# Fitting a helical minibinder to ribosome-binding factor A

How does a helical binder grip a surface that mixes greasy side chains, exposed strand backbone and clusters of arginine? Each calls for different chemistry: close packing, hydrogen bonds or opposite charge. Here that surface belongs to ribosome-binding factor A from an Acidobacteriota bacterium.

Target: MQPSRRPQRIALQIQHEVSVMISRDMKDRRVGFVTVTGVQMSPDLRHARIFVSLMGSEEEKKESMDTLTHAAGWIRRELGQRIRMKFVPEIAFLTDTSQDYGRHIDELIDKIHGNTDE

Starting binder, 93 residues: MEEELYRILDRLERIQEKIEALPEDFTADQVAELRSLTERLAEAIEEAAAKLPEMRDPRARMGAQTFINNYRTIRNVAFQQLEFMEEDLAAAQ

The two are predicted to dock like this:
């Protein structure tokens, strides 16, 4: 086993579990149209940044992010039960538009499919 | 009119349930079965994506796109986890 790869493995587990939670809660429309696009773990495993792509109007996107942020404590507790970590990282949700790999694609999608008009 | 797409989405969830029901022992046989199920999930995802343009209602299309994108994430993560498991099996020899 490669100890230097542990943050990568944990990030994958978090991405999987949060994606499942979101896909199952979307039927109730509590979180809105949310996709998890990536997770970055801090090297000390104490913090996880969960990147999301949001769909809908700008108002709906704000509501989705507010809902995720408000639920962060609950989501963190659910992760602890599902992954069985020694201690569960603090989590923060960020839009993918501000980060290294997602911003360019989101800008292209917005221009092509009309976030500018509706 | 979106009935075929919803059938495919139901199949996605059934495949994911089978994946979740696998024993956590991760023997070579279990890893091979997980890979087979993940490949079937990947096929169903792209079948659903191919039907997405047939949805005329923009809001329904957005919802279906979001479900499909979440399953693409689940698929991508599952393949990366399979790579780790296969490396671990190889290293144990």
């Amino acid at each position: 086993m490669q100890p230097s790869r542990r943050p990568q493995r944990i990030a994958l587990q978090i991405q999987h579990e949060v994606s499942v939670m979101i896909s199952r809660d979307m039927k109730d429309r509590r979180v809105g149209f949310v996709t998890v696009t990536g997770v970055q773990m801090s090297p000390d495993l104490r913090h996880a940044r969960i990147f999301v792509s949001l769909m809908g109007s700008e108002e709906e996107k704000k509501e989705s992010m507010d809902t995720l942020t408000h639920a962060a404590g609950w989501i963190r507790r659910e992760l602890g039960q599902r992954i069985r970590m020694k201690f569960v990282p603090e989590i923060a949700f960020l839009t993918d538009t501000s980060q290294d790999y997602g911003r360019h694609i989101d800008e292209l999608i917005d221009k092509i499919h009309g976030n500018t008009d509706e | 009119m979106e009935e075929e797409l919803y059938r495919i989405l139901d199949r996605l969830e059934r495949i994911q349930e089978k994946i979740e029901a696998l024993p956590e022992d991760f023997t070579a046989d279990q890893v091979a079965e997980l890979r087979s199920l993940t490949e079937r999930l990947a096929e169903a995802i792209e079948e659903a994506a191919a039907k997405l343009p047939e949805m005329r209602d923009p809001r329904a299309r957005m919802g279906a796109q979001t479900f499909i994108n979440n399953y693409r994430t689940i698929r991508n993560v599952a393949f990366q986890q399979l790579e780790f498991m296969e490396e671990d099996l190889a290293a144990a020899q």

Every structure and outcome here is computed, and nothing about binding has been measured. Each round mutates the binder's parent sequence, the best so far, and is judged against it.

## Round 1: isoleucine 74 to leucine, phenylalanine 84 to asparagine, methionine 85 to phenylalanine

On the binder's third helix, Ile74 touches target Ser19 and Val20, Phe84 covers target Arg5, Arg9 and Leu12, and Met85 has no steady partner. What follows from changing all three?

Prediction: The trio comes out ahead and becomes the parent. Leu74 trades target Val20 for His16, Asn84 keeps only Arg9, and Phe85 stays unengaged. Binder Asn70 gains a hydrogen bond to target Ser23. No single mutation can take the credit.

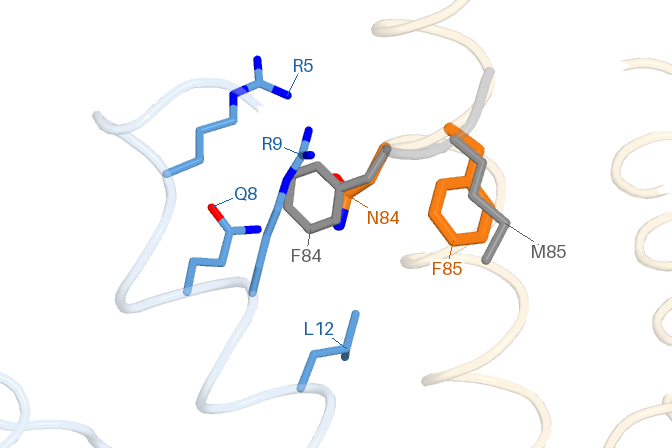
Phenylalanine 84 to asparagine and methionine 85 to phenylalanine near target Arg5, Arg9 and Leu12, with old side chains gray, new ones orange and target residues blue. The close-ups each come from a single predicted structure, whose polar contacts are dashed; a bond that most other predictions lack is treated as absent in the text.

## Round 2: threonine 66 to tyrosine, glutamine 80 to tyrosine, asparagine 84 to isoleucine

Thr66 rests on target Phe33 and Val34, Gln80 on Leu12, and Asn84 on Arg9. Does more bulk help?

Prediction: The effect is strongly negative, with no reliable placement of the binder. Two new rings may crowd the interface.

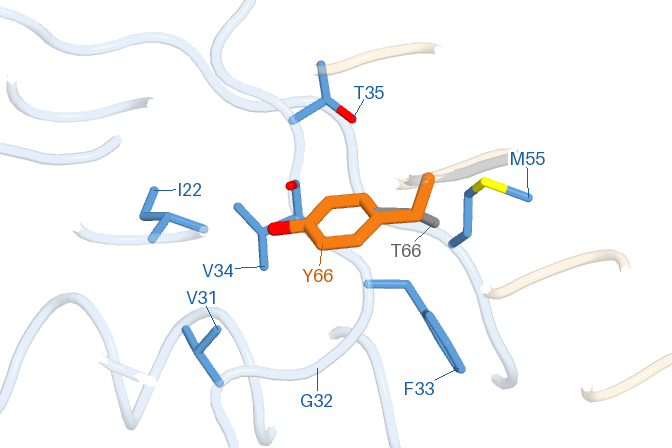
Threonine 66 to tyrosine near target Phe33 and Val34.

## Round 3: glutamate 24 to proline

Glu24 sits in a loop without steady target contact. What does stiffening it do?

Prediction: The mutation is about neutral and is not kept. Pro24 also lacks a partner, although binder Glu20 and Leu74 now reach target Val20.

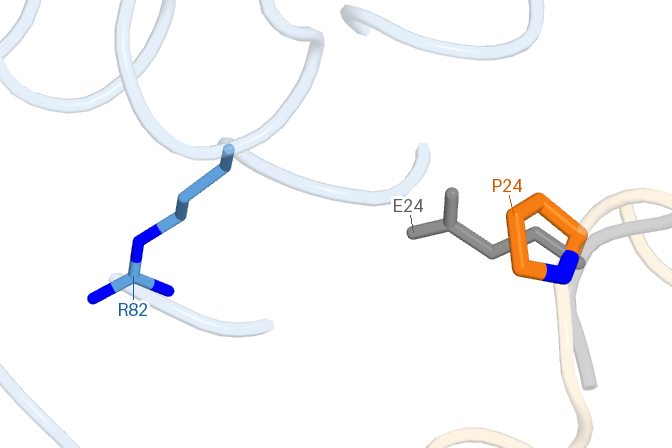
Glutamate 24 to proline, with target Arg82.

## Round 4: glutamine 16 to arginine, arginine 59 to tyrosine, glutamine 65 to arginine

Gln16, on the first helix, grazes target His16. Arg59 meets target Phe33 and Glu60, and Gln65 touches Met55. Can the positive charge be moved?

Prediction: The variant falls far behind, lacking a dependable pose. Tyrosine cannot replace the salt bridge to target Glu60, which may contribute.

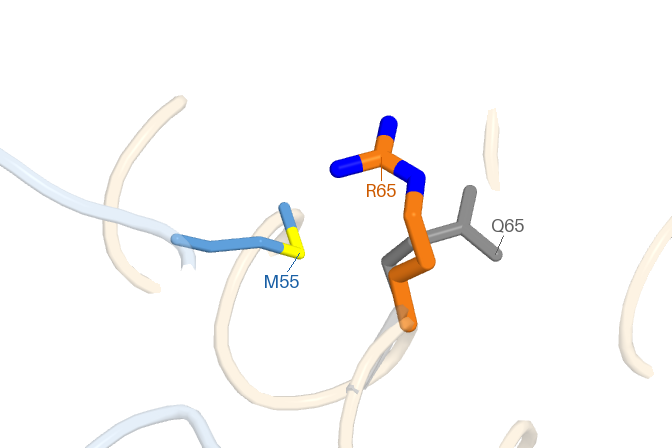
Glutamine 65 to arginine beside target Met55.

## Round 5: threonine 73 to serine, leucine 74 to isoleucine, glutamine 81 to methionine

Thr73 touches target Gln15 and hydrogen-bonds to the Val36 backbone. Leu74 meets target His16 and Ser19, while Gln81 brushes Leu12. How does this reshaping fare?

Prediction: It is computed to be unfavorable. Ser73 adds hydrogen bonds and Met81 adds packing, but the binder shifts and loses salt bridges to target Arg24 and Glu60, perhaps outweighing those gains.

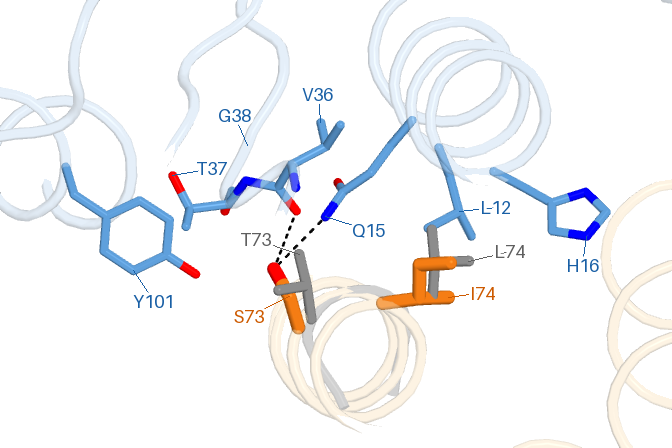
Threonine 73 to serine and leucine 74 to isoleucine near target Gln15, His16 and Val36.

## Round 6: glutamine 81 to phenylalanine

Gln81 only skims target Leu12. Would a ring serve better?

Prediction: The mutation is strongly deleterious here, leaving the binding mode uncertain. The ring may not fit this parent's arrangement.

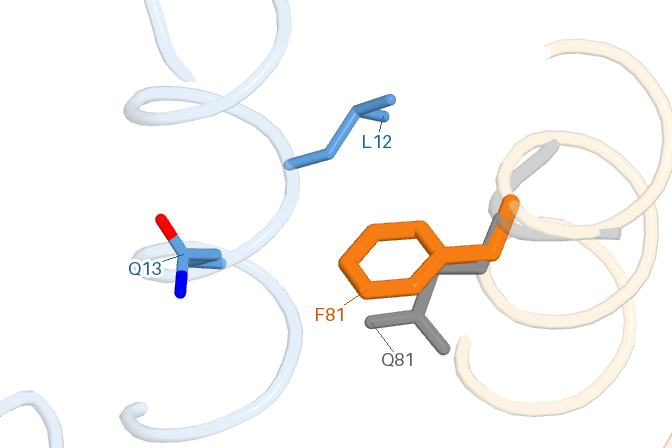
Glutamine 81 to phenylalanine near target Leu12 and Gln13.

## Round 7: asparagine 70 to histidine, threonine 73 to valine, glutamine 81 to leucine

Asn70 hydrogen-bonds to target Ser23 and the Val34 backbone, and Thr73 to the Val36 backbone. Gln81 is barely engaged. Are these polar groups replaceable?

Prediction: The set is highly unfavorable, and no convincing complex forms. Disrupted bonding to the target's strand is a plausible cause.

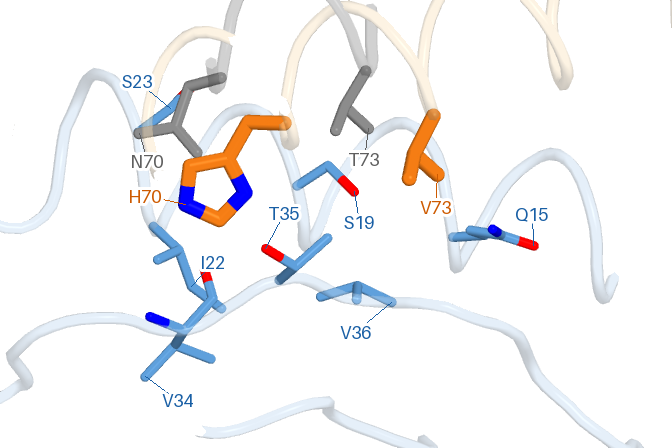
Asparagine 70 to histidine and threonine 73 to valine near target Ser23, Val34 and Val36.

## Round 8: glutamine 65 to glutamate, valine 77 to alanine, aspartate 88 to asparagine

Gln65 touches target Met55, Val77 nestles among Leu12, Gln15 and His16, and Asp88 pairs with Arg9. Do small changes matter?

Prediction: Together they come out far behind, without a credible pose. Alanine may leave a gap, and asparagine gives up a charge.

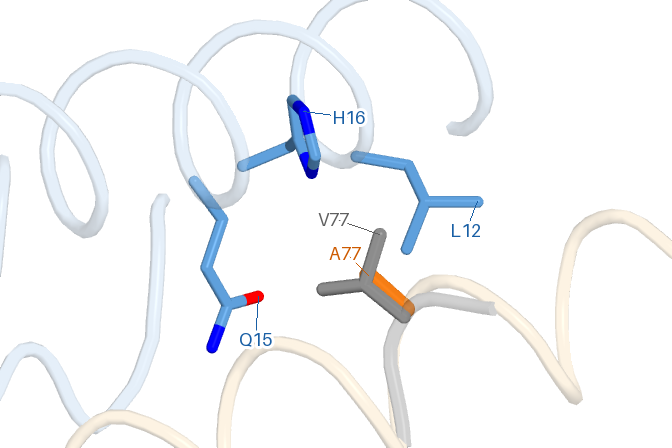
Valine 77 to alanine beside target Leu12, Gln15 and His16.

## Round 9: glutamine 80 to asparagine

Gln80 lies against target Leu12. What does one carbon fewer do?

Prediction: The effect is negative. Asn80 still reaches Leu12, but binder Val77 loses target His16 and Asn84 loses Arg9, suggesting a less snug helix.

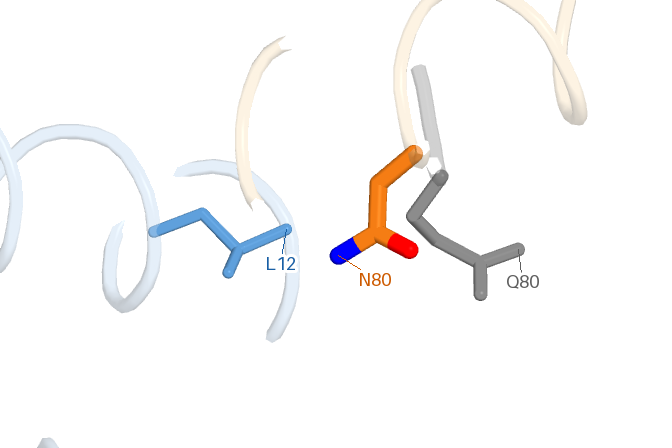
Glutamine 80 to asparagine beside target Leu12.

## Round 10: threonine 66 to tyrosine

Thr66 contacts target Phe33 and Val34. How does tyrosine fare on its own?

Prediction: It comes out behind. Tyr66 keeps both partners and adds a hydrogen bond to the Val34 backbone, yet binder Arg59, Asn69 and Asn70 each lose a contact. The ring probably displaces its neighbors.

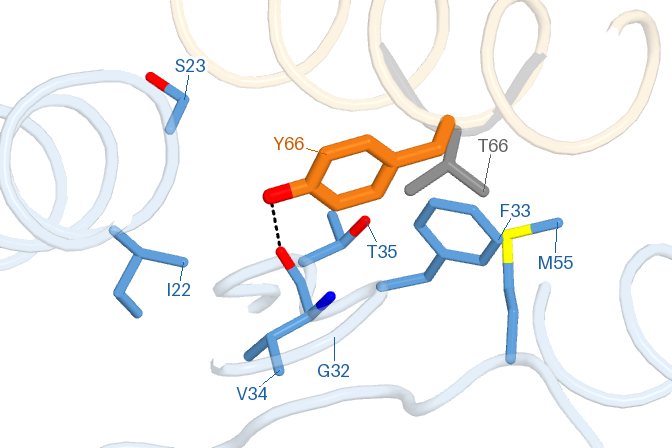
Threonine 66 to tyrosine near target Ser23, Phe33 and Val34.

## Round 11: aspartate 88 to tryptophan

Asp88 forms a salt bridge with target Arg9. Can an aromatic face stand in?

Prediction: The swap is sharply deleterious, and the docking becomes unreliable. Lost charge, added bulk or both could be responsible.

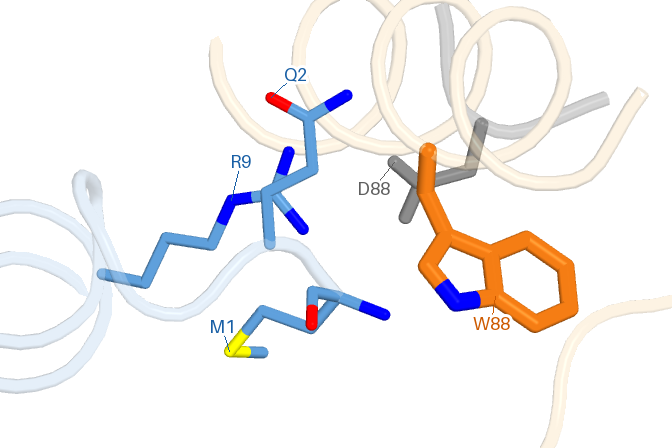
Aspartate 88 to tryptophan near target Met1, Gln2 and Arg9.

## Round 12: valine 77 to alanine, asparagine 84 to leucine, glutamate 87 to aspartate

Val77 sits against target Leu12, Gln15 and His16, Asn84 touches Arg9, and Glu87 pairs with Arg5. What happens along this stretch?

Prediction: The effect is heavily negative, with no trustworthy pose. Shortening positions 77 and 87 may put their partners out of reach.

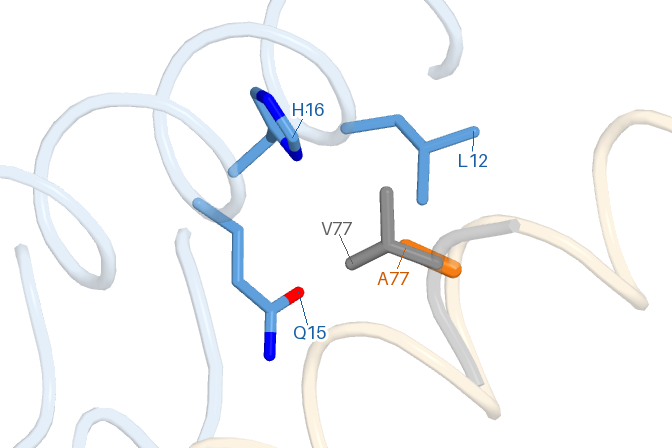
Valine 77 to alanine facing target Leu12, Gln15 and His16.

## Round 13: glutamate 24 to methionine, valine 77 to alanine, glutamine 80 to methionine

Glu24 has no steady partner, while Val77 and Gln80 share target Leu12. Can their packing be redistributed?

Prediction: This variant lands far behind, its placement unresolved. All three variants with Ala77 lose their pose, which implicates it without isolating it.

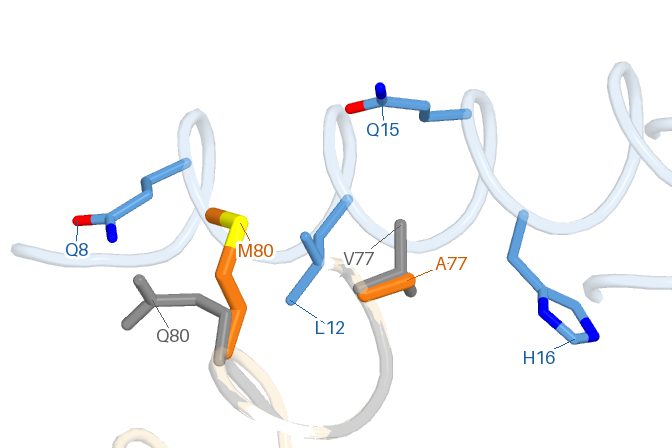
Valine 77 to alanine and glutamine 80 to methionine around target Leu12.

## Round 14: arginine 59 to glutamate

Arg59 lies on target Phe33 and pairs with Glu60. What if its charge is reversed?

Prediction: Reversal is unfavorable. Glu59 hardly reaches Phe33, and the salt bridge disappears, as expected between two acids. Binder Asn70 also loses target Ser23.

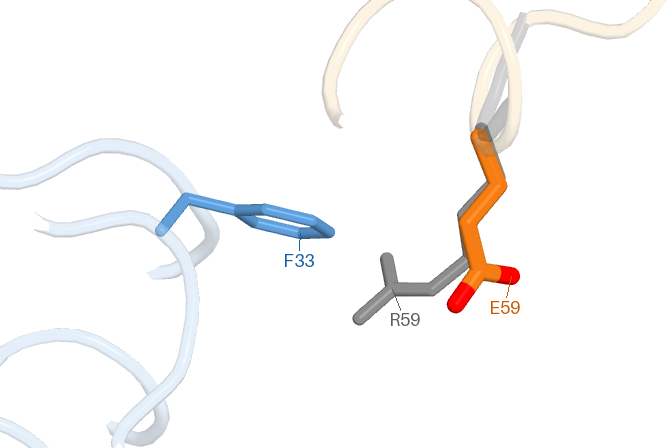
Arginine 59 to glutamate beside target Phe33.

## Round 15: leucine 41 to alanine

Leu41, on the second helix, makes no steady target contact. Does trimming it matter?

Prediction: The mutation is strongly beneficial and gives a new parent. Ala41 stays off the interface, but the pose shifts. Binder Leu9 and Asp10 engage target Arg24 in place of Glu20, and Glu13 reaches target Val20, while contacts with target Gly56 and Ser23 are lost. Repacking within the binder may reposition its first helix.

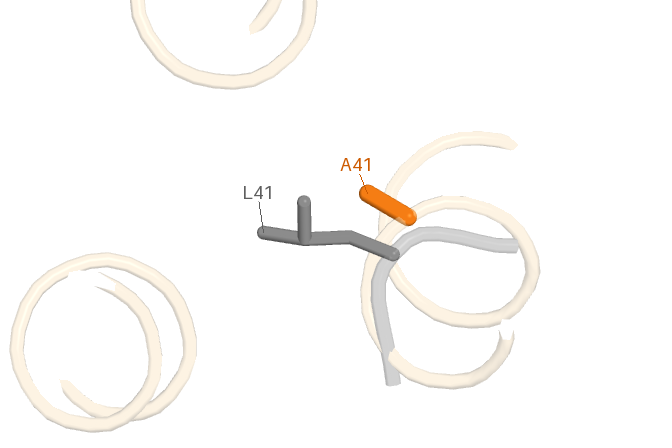
Leucine 41 to alanine, with no target residue close enough to draw.

## Round 16: glutamine 65 to methionine, leucine 74 to glutamate, asparagine 84 to tryptophan

Gln65 now grazes target Met55, Leu74 covers His16, Ser19 and Val20, and Asn84 hydrogen-bonds to Arg5 and Gln8. What if polar and greasy roles are exchanged?

Prediction: The exchange is very unfavorable. Met65 and Trp84 gain packing, and Glu74 hydrogen-bonds to target His16 and Ser19. Burying that charge and losing Asn84's hydrogen bonds may cost more.

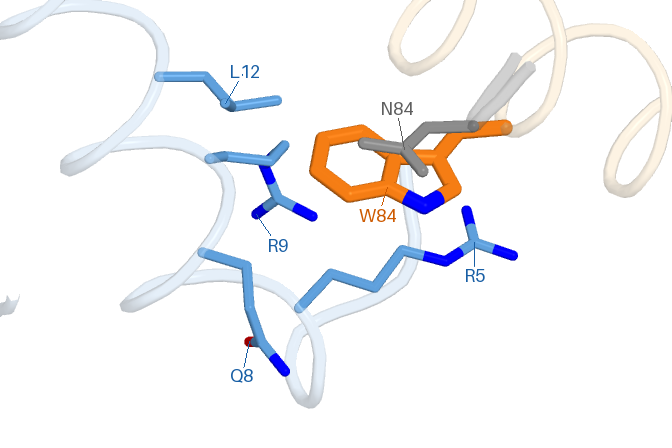
Asparagine 84 to tryptophan among target Arg5, Gln8, Arg9 and Leu12.

## Round 17: arginine 59 to lysine

Arg59 still meets target Phe33 and Glu60. Is any positive side chain enough?

Prediction: Lysine comes out far behind. It keeps Phe33 but loses the salt bridge, and the first helix's newly gained contacts vanish. Arginine's reach and broad charged tip may help hold the whole pose.

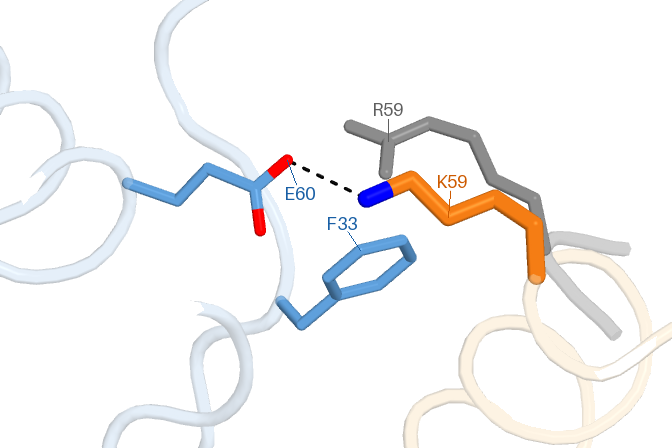
Arginine 59 to lysine near target Phe33 and Glu60.

## Round 18: glutamate 2 to methionine, glutamine 65 to glutamate, glutamine 81 to phenylalanine

Glu2 has no steady partner, Gln65 skims target Met55, and Gln81 now rests on Leu12. How does this combination fare?

Prediction: The effect is positive, and all three are kept. Met2 stays unengaged, Glu65 packs against target Met55, and Phe81 spans Arg9 and Leu12. Phe81 alone is deleterious in round 6, so the shifted pose or its companion mutations may make the difference.

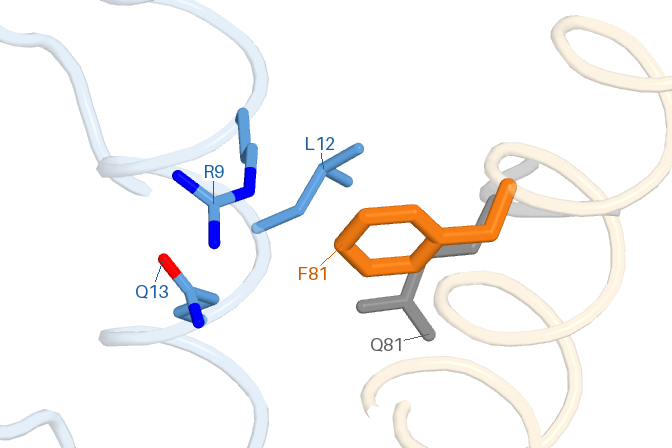
Glutamine 81 to phenylalanine near target Arg9, Leu12 and Gln13.

## Round 19: aspartate 10 to arginine, glutamate 13 to alanine, threonine 73 to valine

Asp10 and Glu13 both pair with target Arg24, and Thr73 bonds to the Val36 backbone. How much do these polar links matter?

Prediction: The variant is severely deleterious. Both salt bridges go, and Val73, lacking a hydroxyl, keeps only its packing on target Gln15. Any of these losses could contribute.

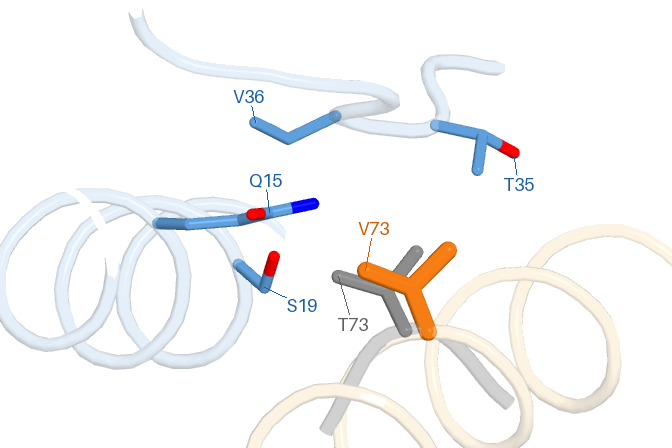
Threonine 73 to valine near target Gln15 and Val36.

## What this target wants

The best design, carrying the mutations of rounds 1, 15 and 18, is predicted to be far ahead of the start, with a confidently modelled interface.

Final binder: MMEELYRILDRLERIQEKIEALPEDFTADQVAELRSLTERAAEAIEEAAAKLPEMRDPRARMGAETFINNYRTLRNVAFQFLENFEEDLAAAQ

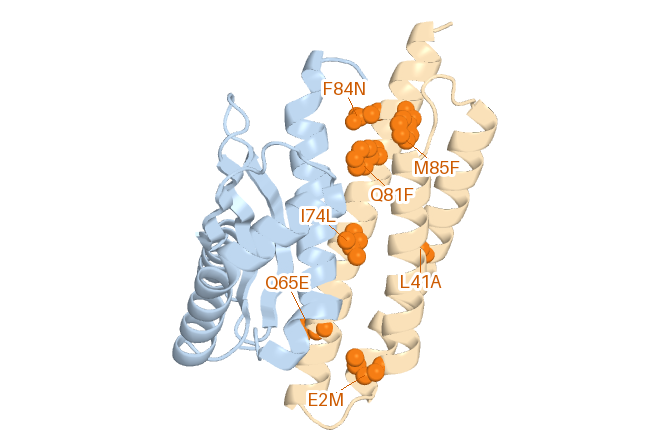
The final complex, with the target pale blue, the binder pale orange and side chains changed from the start as orange spheres.

The predictions favor a third helix that changes chemistry along its length. Arg59 pairs with target Glu60, while Met62 and a compact Thr66 cover target Phe33. Asn70 and Thr73 hydrogen-bond to the target's strand backbone. Hydrophobic Leu74, Val77 and Phe81, with a full-length Gln80, line the target helix from Arg9 to Val20. Polar Asn84 and acidic Glu87 and Asp88 meet target Arg5.

On the first helix, the models favor acids at 10 and 13 facing target Arg24, apparently helped by a small residue at 41. They disfavor replacing Arg59, shortening Gln80, or placing large rings at 66 or 88. Alanine at 77, valine at 73 and glutamate at 74 also look risky, though each appears only alongside other mutations.